Antibody variants against a bacterial enamine/imine deaminase

The target is an enamine/imine deaminase from bacteria, and the sequence used may be one domain of it.

Target sequence: MLRALNPASVPASPFYAQGIEVTEPQRLVFVSGQVGVDSQGRTAEGIAAQAAQAVANLGAVLAEAGLGPESITKITIYLTDPANVEPFMAAAGPTLPPDPPATTLLIVQGLAAPDLLVEIEAIAVG

Starting antibody, VH and VL: VH: QVQLVQSGSEVKKPGASVTVSCKASGYNSAYYAIHWVRQAPGQGLEWIGWIMLGDTSKNYGQKFEDRVSMTRETSISTAYMELRSLRSDDTAVYYCLTSLFRNGIIYAYWGQGTLVTVSS VL: DIQMTQSPSTLSASVGDRVTITCRASQTVYYLLAWYQQKPGKAPNILIYKAKKVANGVPARFSGGGSGTEFTLTISGLQPDDFATYYCQQYYQLPWTFGQGTKVEIK

Predicted structure:
């Protein structure tokens, strides 16, 4: 059972819930950070293509557990450049669940390889 | 005011190529993909591929991969779709479209369409 | 590729009727489904996204339902402006695919 926690005293956002309460989960699924690299090890070119690939990889890991993107309770997004926030949201935002998860977005100095622009990790429940 | 304006109708012979342009205005088009979709007379919609105006990102549908090229001219916010080796079953209205995601809302904008007729 | 199948292909209805169009996907697309309205000679317009979210500026009589492989578009209180062709579209994976369309005609 998932419940969004959006107290009136905290500013609302259309992009994320302020918190997600989970009661009586059958499973907890922790998804390692997903990057814009395909099954052949190729890094997609540009933030939009890397975002699409990272989201697809996240969905594939969840599907291994029989879960869809609506099962996500928390997402953490790591970008390497603040100029990439808007293009990232343009590429990935349309795939957000109608009831969005709790979300943290950070700008970091770098990811595991210099061509990586985005990394997305998640916690899901079944 | 978001607007996508396409080039005019084209008549081509089998074996020729066609290029359709799509000029975007009224938004920061560099952040959003331009998708191409076609509709044969009396038929449904078929996705061809997409291209970003602001970087090198693009993707073609497998059906079209050998015959389509998508390019862009960022300074004039224009995307181009070239379809080569035309056949009579490529006769269709070709649309460009973009989806904007703002404040959790999806907005979809379509060009007016470009009729491409392939006949001998 | 994910195949999208709409039913019915044609639907005759009167002003004021409640009409429902069904869309089936050959595999789950979760909630990543959109509905479009297209009038003759014009480009499609989006009505619904994320299966159930009504797009900006779309009248409240339009609603979306379903998830996974089965989806519906419902028009409650059909108006003269609603006689058009409707398409569902999945955007879960590339290539994007559309249903074959449902023409809503005046009875």
């Amino acid at each position: 059972m998932l419940r969004a926690l959006n107290p009136a005293s905290v500013p609302a956002s259309p992009f994320y819930a302020q918190g997600i309460e989970v009661t009586e989960p059958q499973r907890l699924v922790f998804v390692s950070g997903q990057v814009g690299v395909d099954s052949q090890g190729r890094t997609a070119e540009g933030i939009a293509a890397q975002a699409a690939q990272a989201v697809a990889n996240l969905g594939a890991v969840l599907a291994e557990a029989g879960l869809g993107p609506e099962s996500i309770t928390k997402i953490t997004i790591y970008l390497t450049d603040p100029a990439n926030v808007e293009p990232f949201m343009a590429a990935a935002g349309p795939t957000l669940p109608p009831d969005p998860p709790a979300t943290t977005l950070l700008i970091v100095q770098g990811l595991a390889a210099p061509d990586l622009l985005v990394e997305i990790e998640a916690i899901a429940v079944g | 005011q978001v607007q996508l304006v396409q080039s005019g109708s084209e008549v081509k012979k089998p074996g020729a190529s066609v290029t359709v342009s799509c000029k975007a205005s009224g938004y920061n088009s560099a952040y959003y993909a331009i998708h191409w979709v076609r509709q044969a007379p009396g038929q449904g919609l078929e996705w061809i591929g997409w291209i970003m105006l602001g970087d090198t990102s693009k993707n073609y549908g497998q059906k079209f991969e050998d015959r389509v090229s998508m390019t862009r001219e960022t300074s004039i916010s224009t995307a181009y779709m070239e379809l080569r080796s035309l056949r009579s079953d490529d006769t269709a209205v070709y649309y460009c479209l973009t989806s904007l995601f703002r404040n959790g809302i999806i907005y979809a904008y379509w060009g007016q369409g470009t009729l491409v007729t392939v006949s001998s | 590729d994910i195949q999208m199948t709409q039913s019915p292909s044609t639907l005759s209805a009167s002003v004021g009727d409640r009409v429902t169009i069904t869309c089936r996907a050959s595999q789950t697309v979760y909630y990543l489904l959109a509905w479009y309205q297209q009038k003759p000679g014009k480009a499609p317009n989006i009505l619904i996204y994320k299966a159930k979210k009504v797009a900006n500026g779309v009248p409240a009589r339009f609603s979306g339902g379903g998830s996974g492989t089965e989806f519906t578009l419902t028009i409650s209180g059909l108006q003269p402006d609603d006689f058009a062709t409707y398409y569902c579209q999945q955007y879960y994976q590339l290539p994007w695919t559309f249903g074959q369309g449902t023409k809503v005609e005046i009875k």

Every structure here is a computed model, and "better" or "worse" reflects predicted interface scores, not measured affinity. Residues are numbered sequentially along each chain.

The first variant carries three mutations: S to G at position 57 of VH, Y to R at position 30 of VL, and Y to K at position 31 of VL. In the parent sequence, here the starting antibody, VH S57 hydrogen-bonds to the backbone of the target's E45 and touches A49. VL Y30 lies against the target's L67, G68 and P69. VL Y31 covers P69, L96, P97 and P98 and hydrogen-bonds to the backbone of T95. The variant ranks far lower in the prediction, and the parent sequence stays. The model no longer places the mutated residues reliably, so there are no new contacts to compare. A likely reason is that two positively charged chains replace aromatic rings on a largely apolar surface, while glycine has no side chain to keep the bond to E45. The three effects can't be separated.

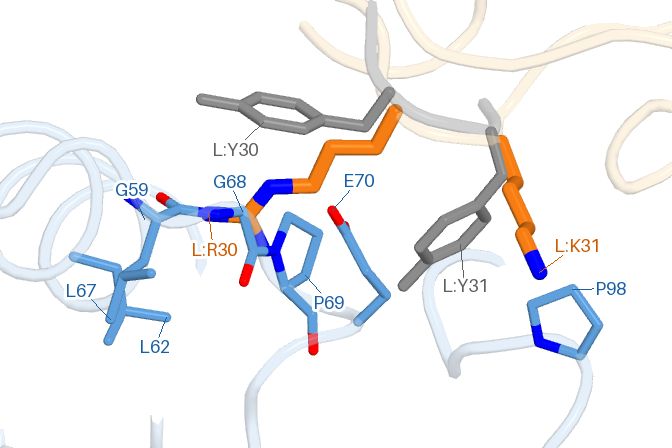
VL Y30R and Y31K laid onto the parent's pose, with old side chains in gray, new ones in orange and target residues, including L67, P69 and P98, in blue. In every panel, a dashed line is a polar contact in that particular model; the text follows the consensus of the predictions, so the two can differ.

Next come Y to L at position 31 of VH and Y to T at position 30 of VL. VH Y31 rests on the target's E86 and P87, and VL Y30 on L67, G68 and P69. This variant scores far below the parent sequence in the prediction and is dropped. Again the model gives no dependable placement for either new residue. Both mutations remove an aromatic ring that touches the target, which probably costs contact, though the pair doesn't show which loss matters more.

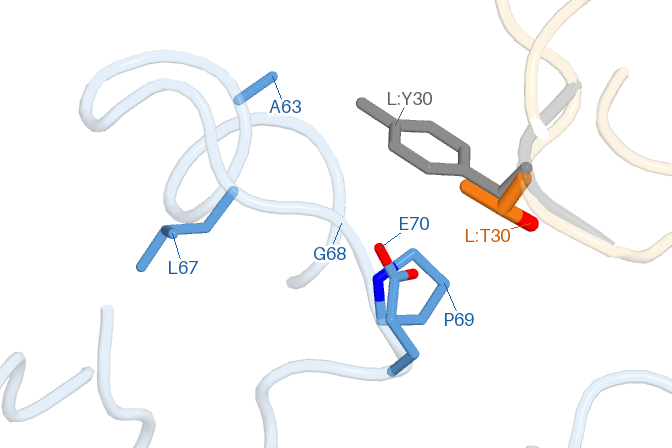
VL Y30T laid onto the parent's pose, near the target's L67, G68, P69 and E70.

Two mutations in the third VH loop follow: S to V at position 99 and N to E at position 103. S99 has no steady contact with the target, and N103 only grazes P14 and F15. The variant comes out ahead in the prediction and becomes the parent sequence. Yet V99 still makes no steady contact, and E103 grazes the same two residues as before. The contacts don't explain the gain, and the credit belongs to the pair.

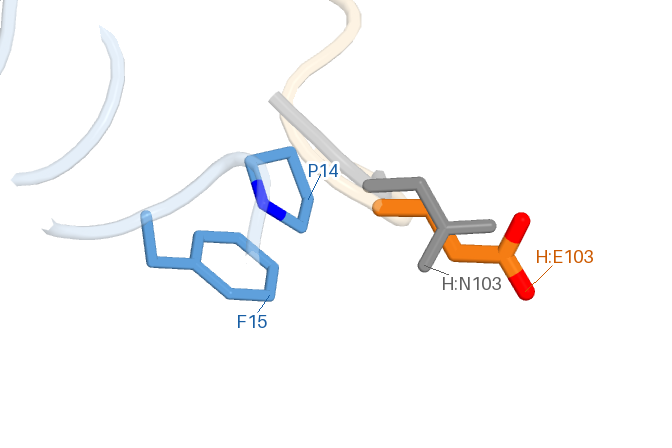
VH N103E beside the target's P14 and F15.

Position 31 changes in both chains in the next variant: Y to N in VH and Y to W in VL. VH Y31 sits on the target's E86 and P87; VL Y31 spans P69, L96, P97 and P98 and bonds to the backbone of T95. In the prediction the variant ranks level with the parent sequence, which is kept. N31 still touches E86 and P87 and adds a hydrogen bond to E86. W31 keeps the old contacts, reaches E70, and hydrogen-bonds to the backbone of both T95 and L96. Tryptophan is also large and aromatic, which may be why it substitutes well here, but the added contacts bring no predicted gain.

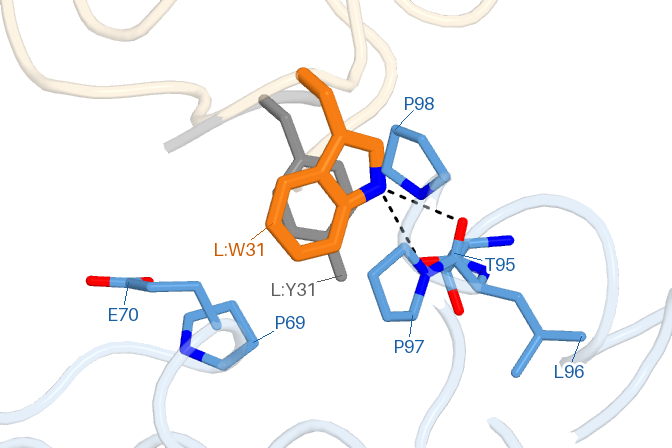
VL Y31W against the target's P69, E70, T95, L96, P97 and P98.

Another variant joins S to Y at position 57 of VH with Y to M at position 31 of VL. S57 holds the backbone of the target's E45, and VL Y31 has the proline-rich contacts already described, with its bond at T95. The prediction puts this variant far behind, so the parent sequence stands. Neither new side chain is placed with confidence. Methionine is apolar but not aromatic, and tyrosine is much bulkier than serine; either change could be responsible.

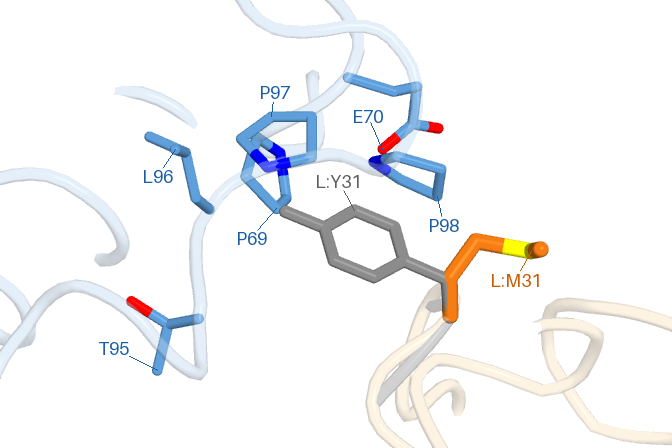
VL Y31M laid onto the parent's pose, near the target's P69, L96, P97 and P98.

T to S at position 56 of VH is then combined with Y to F at position 31 of VL. T56 hydrogen-bonds to the side chain of the target's E45 and rests against it, while VL Y31 makes its usual contacts with P69, L96, P97 and P98 and its bond to the backbone of T95. The variant scores about the same as the parent sequence in the prediction and isn't carried forward. S56 has only slight contact with E45 and G46. F31 still covers P69, T95, L96, P97 and P98 but, lacking a hydroxyl, loses the hydrogen bond. The aromatic ring probably matters more at this position than that bond does.

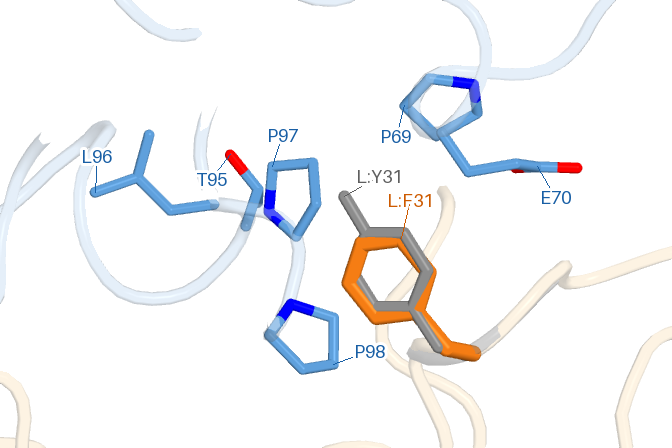
VL Y31F against the target's P69, T95, L96, P97 and P98.

Three VH mutations come together next: S to T at position 29, T to V at position 56, and I to K at position 105. S29 and I105 have no steady contact with the target; T56 bonds to E45 and lies against it. In the prediction this variant ranks higher, and it becomes the parent sequence. V56 gives up the hydrogen bond but still touches E45, and neighboring S57 gains contact with A49, including a bond to its backbone. T29 and K105 remain without steady contact. Those new S57 contacts may contribute, but the gain can't be assigned to any one mutation.

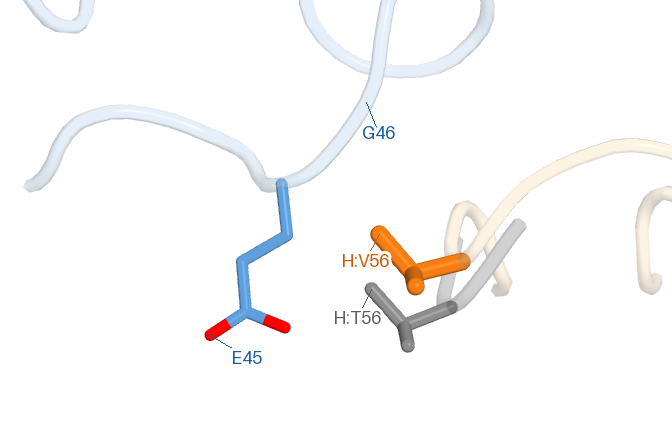
VH T56V beside the target's E45 and G46.

The following variant has S to N at position 57 of VH and Y to H at position 91 of VL. In the current parent sequence, S57 hydrogen-bonds to the backbone of the target's E45, G46 and A49 and touches A48 and A49. VL Y91 makes marginal contact with P94. The prediction finds no clear difference, and the parent sequence remains. N57 keeps only the bond to the backbone of E45, and H91 still just grazes P94. VH W50 and M52 lose contacts with A48 and A49, while VL K50 and K52 gain some around G93, P94 and P98. These gains and losses may offset each other.

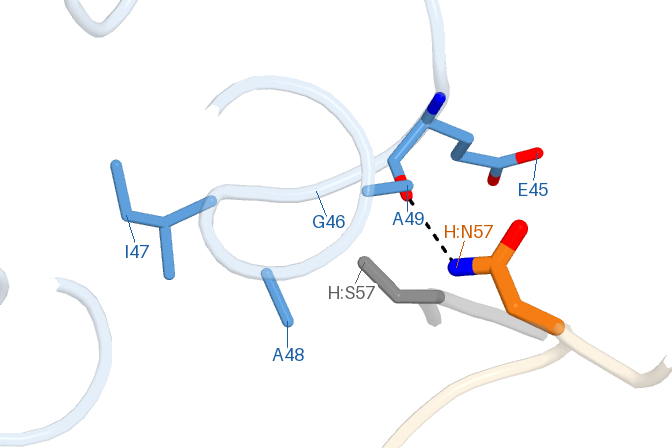
VH S57N beside the target's E45, G46, I47, A48 and A49.

R to I at position 102 of VH is paired with Y to S at position 91 of VL. R102 has no steady contact, and Y91 only skims the target's P94. The variant comes out ahead in the prediction and is carried forward. I102 still lacks steady contact, and S91 now lacks it too. Elsewhere, VL K50 touches P94 and VL Y31 loses E70. These small shifts don't explain the improvement, which belongs to the two mutations jointly.

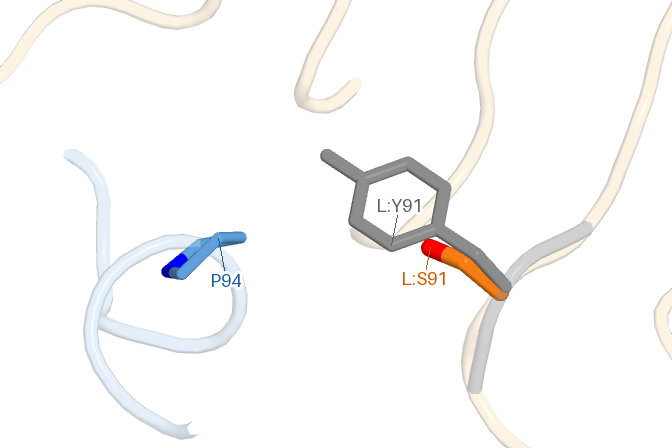
VL Y91S near the target's P94.

Three VH positions change in the next variant: Y to N at position 31, V to R at position 56, and F to Y at position 101. Y31 sits on the target's E86 and P87, and V56 on E45. F101 fills a patch made by F15, M89, G93, P94 and L96. The variant scores level with the parent sequence in the prediction, which is retained. N31 again adds a hydrogen bond to E86, and R56 stays against E45. Y101 keeps most of its patch but loses L96, and it bonds to the backbone of G93. S57, meanwhile, loses its bonds to the backbone of G46 and A48. Tyrosine retains the aromatic ring of phenylalanine, which probably helps it fit.

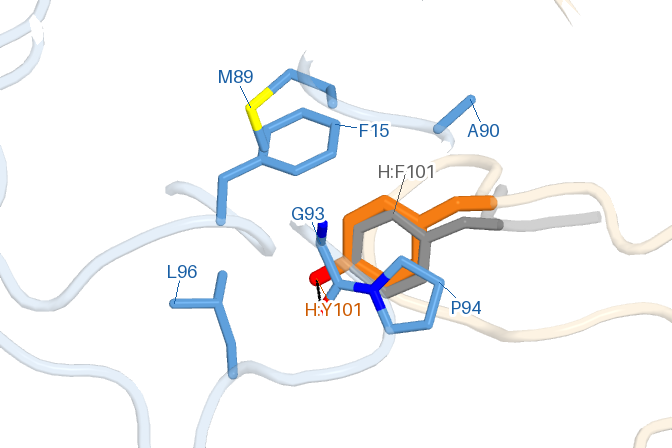
VH F101Y among the target's F15, M89, G93, P94 and L96.

Here Y to N at position 31 of VH comes with Y to V at position 31 of VL. The VH tyrosine touches the target's E86 and P87; the VL tyrosine covers P69, L96, P97 and P98 and bonds to the backbone of T95. The prediction ranks the variant lower, so the parent sequence holds. N31 bonds to E86 and touches P87, but V31 reaches only P98. Valine is smaller and has no ring, so the lost VL contact is a plausible cause, more so because N31 appears in two other variants that score level.

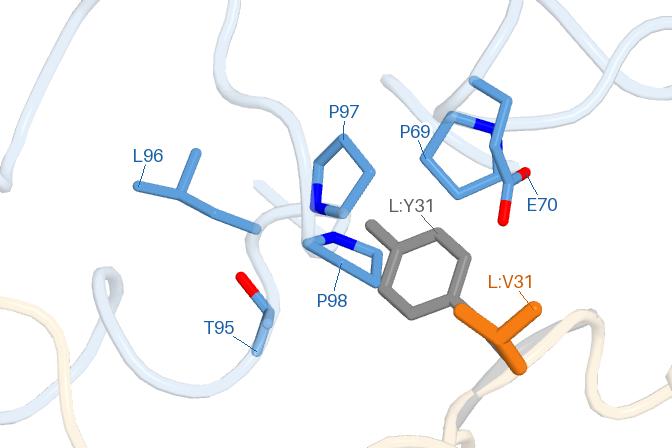
VL Y31V near the target's P69, T95, L96, P97 and P98.

Another three mutations each restore a residue of the starting antibody: T to S at position 29 of VH, E to N at position 103 of VH, and S to Y at position 91 of VL. T29 and S91 have no steady contact, and E103 grazes the target's P14 and F15. The variant falls behind in the prediction and is set aside. S29 gains a hydrogen bond to E86, N103 grazes the same residues as E103, and Y91 returns to a marginal touch on P94. Around them, VH Y32 loses A90, and VL K50 trades P94 for P98. The contact changes are mixed and give no clear reason.

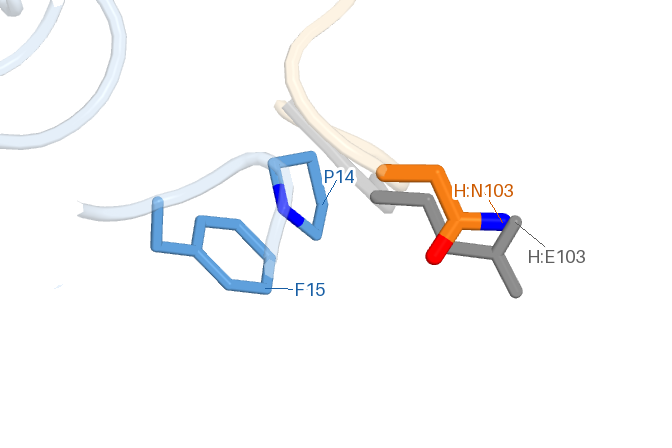
VH E103N beside the target's P14 and F15.

Two arginines enter VH in the next variant: Y to R at position 32 and W to R at position 50. Y32 lies on the target's A90, and W50 on A48 and A49. It scores far below the parent sequence in the prediction, which stays in place. R32 still touches A90 and forms a salt bridge with E86, but R50 has no steady contact. M52 also loses A48, and S57 loses its bond to the backbone of E45. Replacing a large aromatic side chain with a charged one beside two alanines probably hurts, though the two mutations aren't tested apart.

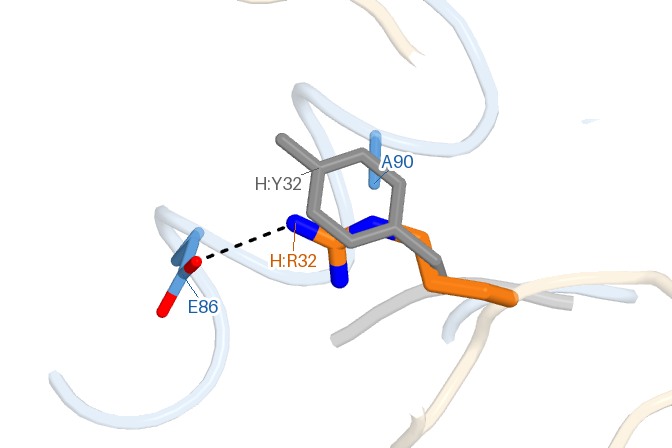
VH Y32R beside the target's E86 and A90.

E to N at position 103 and G to L at position 104, both in VH, make up another variant. E103 and G104 each have only slight contact with the target's P14 and F15. The prediction places the variant behind the parent sequence, which is kept. N103 now grazes F15 alone, while L104 settles against both P14 and F15. More apolar contact doesn't bring a better rank here, and the contacts don't say why.

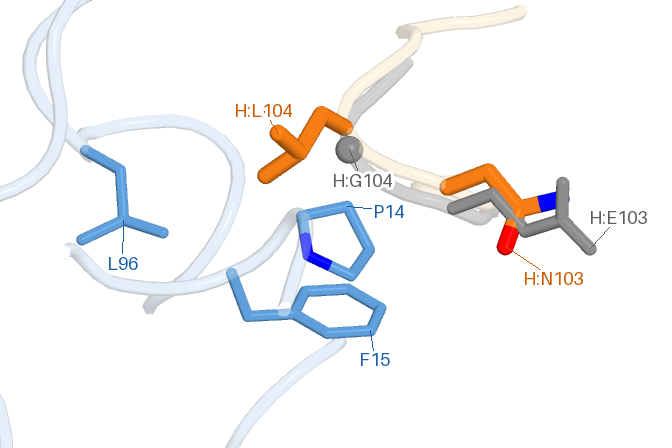
VH E103N and G104L near the target's P14, F15 and L96.

The best design is therefore the parent sequence that emerged from the R102I and Y91S variant. It ranks far above the starting antibody in the prediction and differs from it by S29T, T56V, S99V, R102I, N103E and I105K in VH and Y91S in VL.

Best design, VH and VL: VH: QVQLVQSGSEVKKPGASVTVSCKASGYNTAYYAIHWVRQAPGQGLEWIGWIMLGDVSKNYGQKFEDRVSMTRETSISTAYMELRSLRSDDTAVYYCLTVLFIEGKIYAYWGQGTLVTVSS VL: DIQMTQSPSTLSASVGDRVTITCRASQTVYYLLAWYQQKPGKAPNILIYKAKKVANGVPARFSGGGSGTEFTLTISGLQPDDFATYYCQQSYQLPWTFGQGTKVEIK

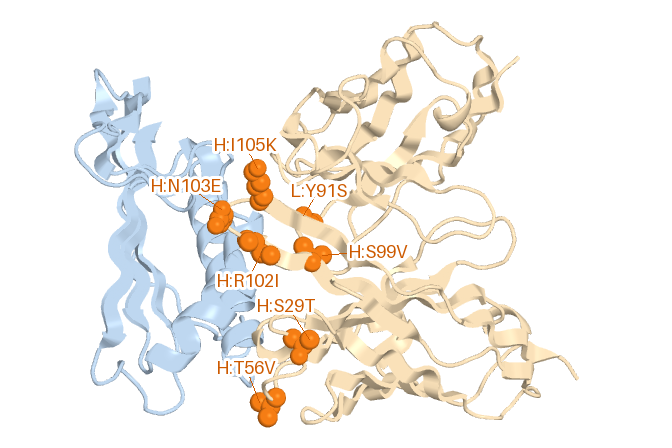
The whole complex, with the target in pale blue, the antibody in pale orange and the side chains that differ from the start as orange spheres.

For this target, the predictions favor an aromatic side chain at VL position 31, over P69, L96, P97 and P98. Tyrosine, tryptophan and phenylalanine all hold up there, while every variant with lysine, methionine or valine ranks lower, always alongside another mutation. VL Y30 is best left aromatic, since arginine and threonine appear only in variants that fall far behind.

In VH, F101 fills the patch around F15, M89, G93 and P94, and tyrosine seems acceptable there. Position 57 suits a small polar side chain that can bond to the backbone around E45: serine or asparagine, with glycine and tyrosine both found in much weaker variants. Position 56 is tolerant, as valine, serine and arginine all appear without a predicted loss. At position 31, asparagine can stand in for tyrosine, while leucine is doubtful. W50 and Y32 are safer kept, although their replacements were tried only together.

Some of the predicted gain comes with mutations that barely meet the target, or don't meet it at all, such as S99V, N103E and R102I. Their individual shares remain unknown, but both variants that return position 103 to asparagine rank lower, so glutamate is the safer choice. The predictions advise against putting positive charge or losing aromatic rings on the apolar parts of this surface, and against assuming that an extra contact means a better design.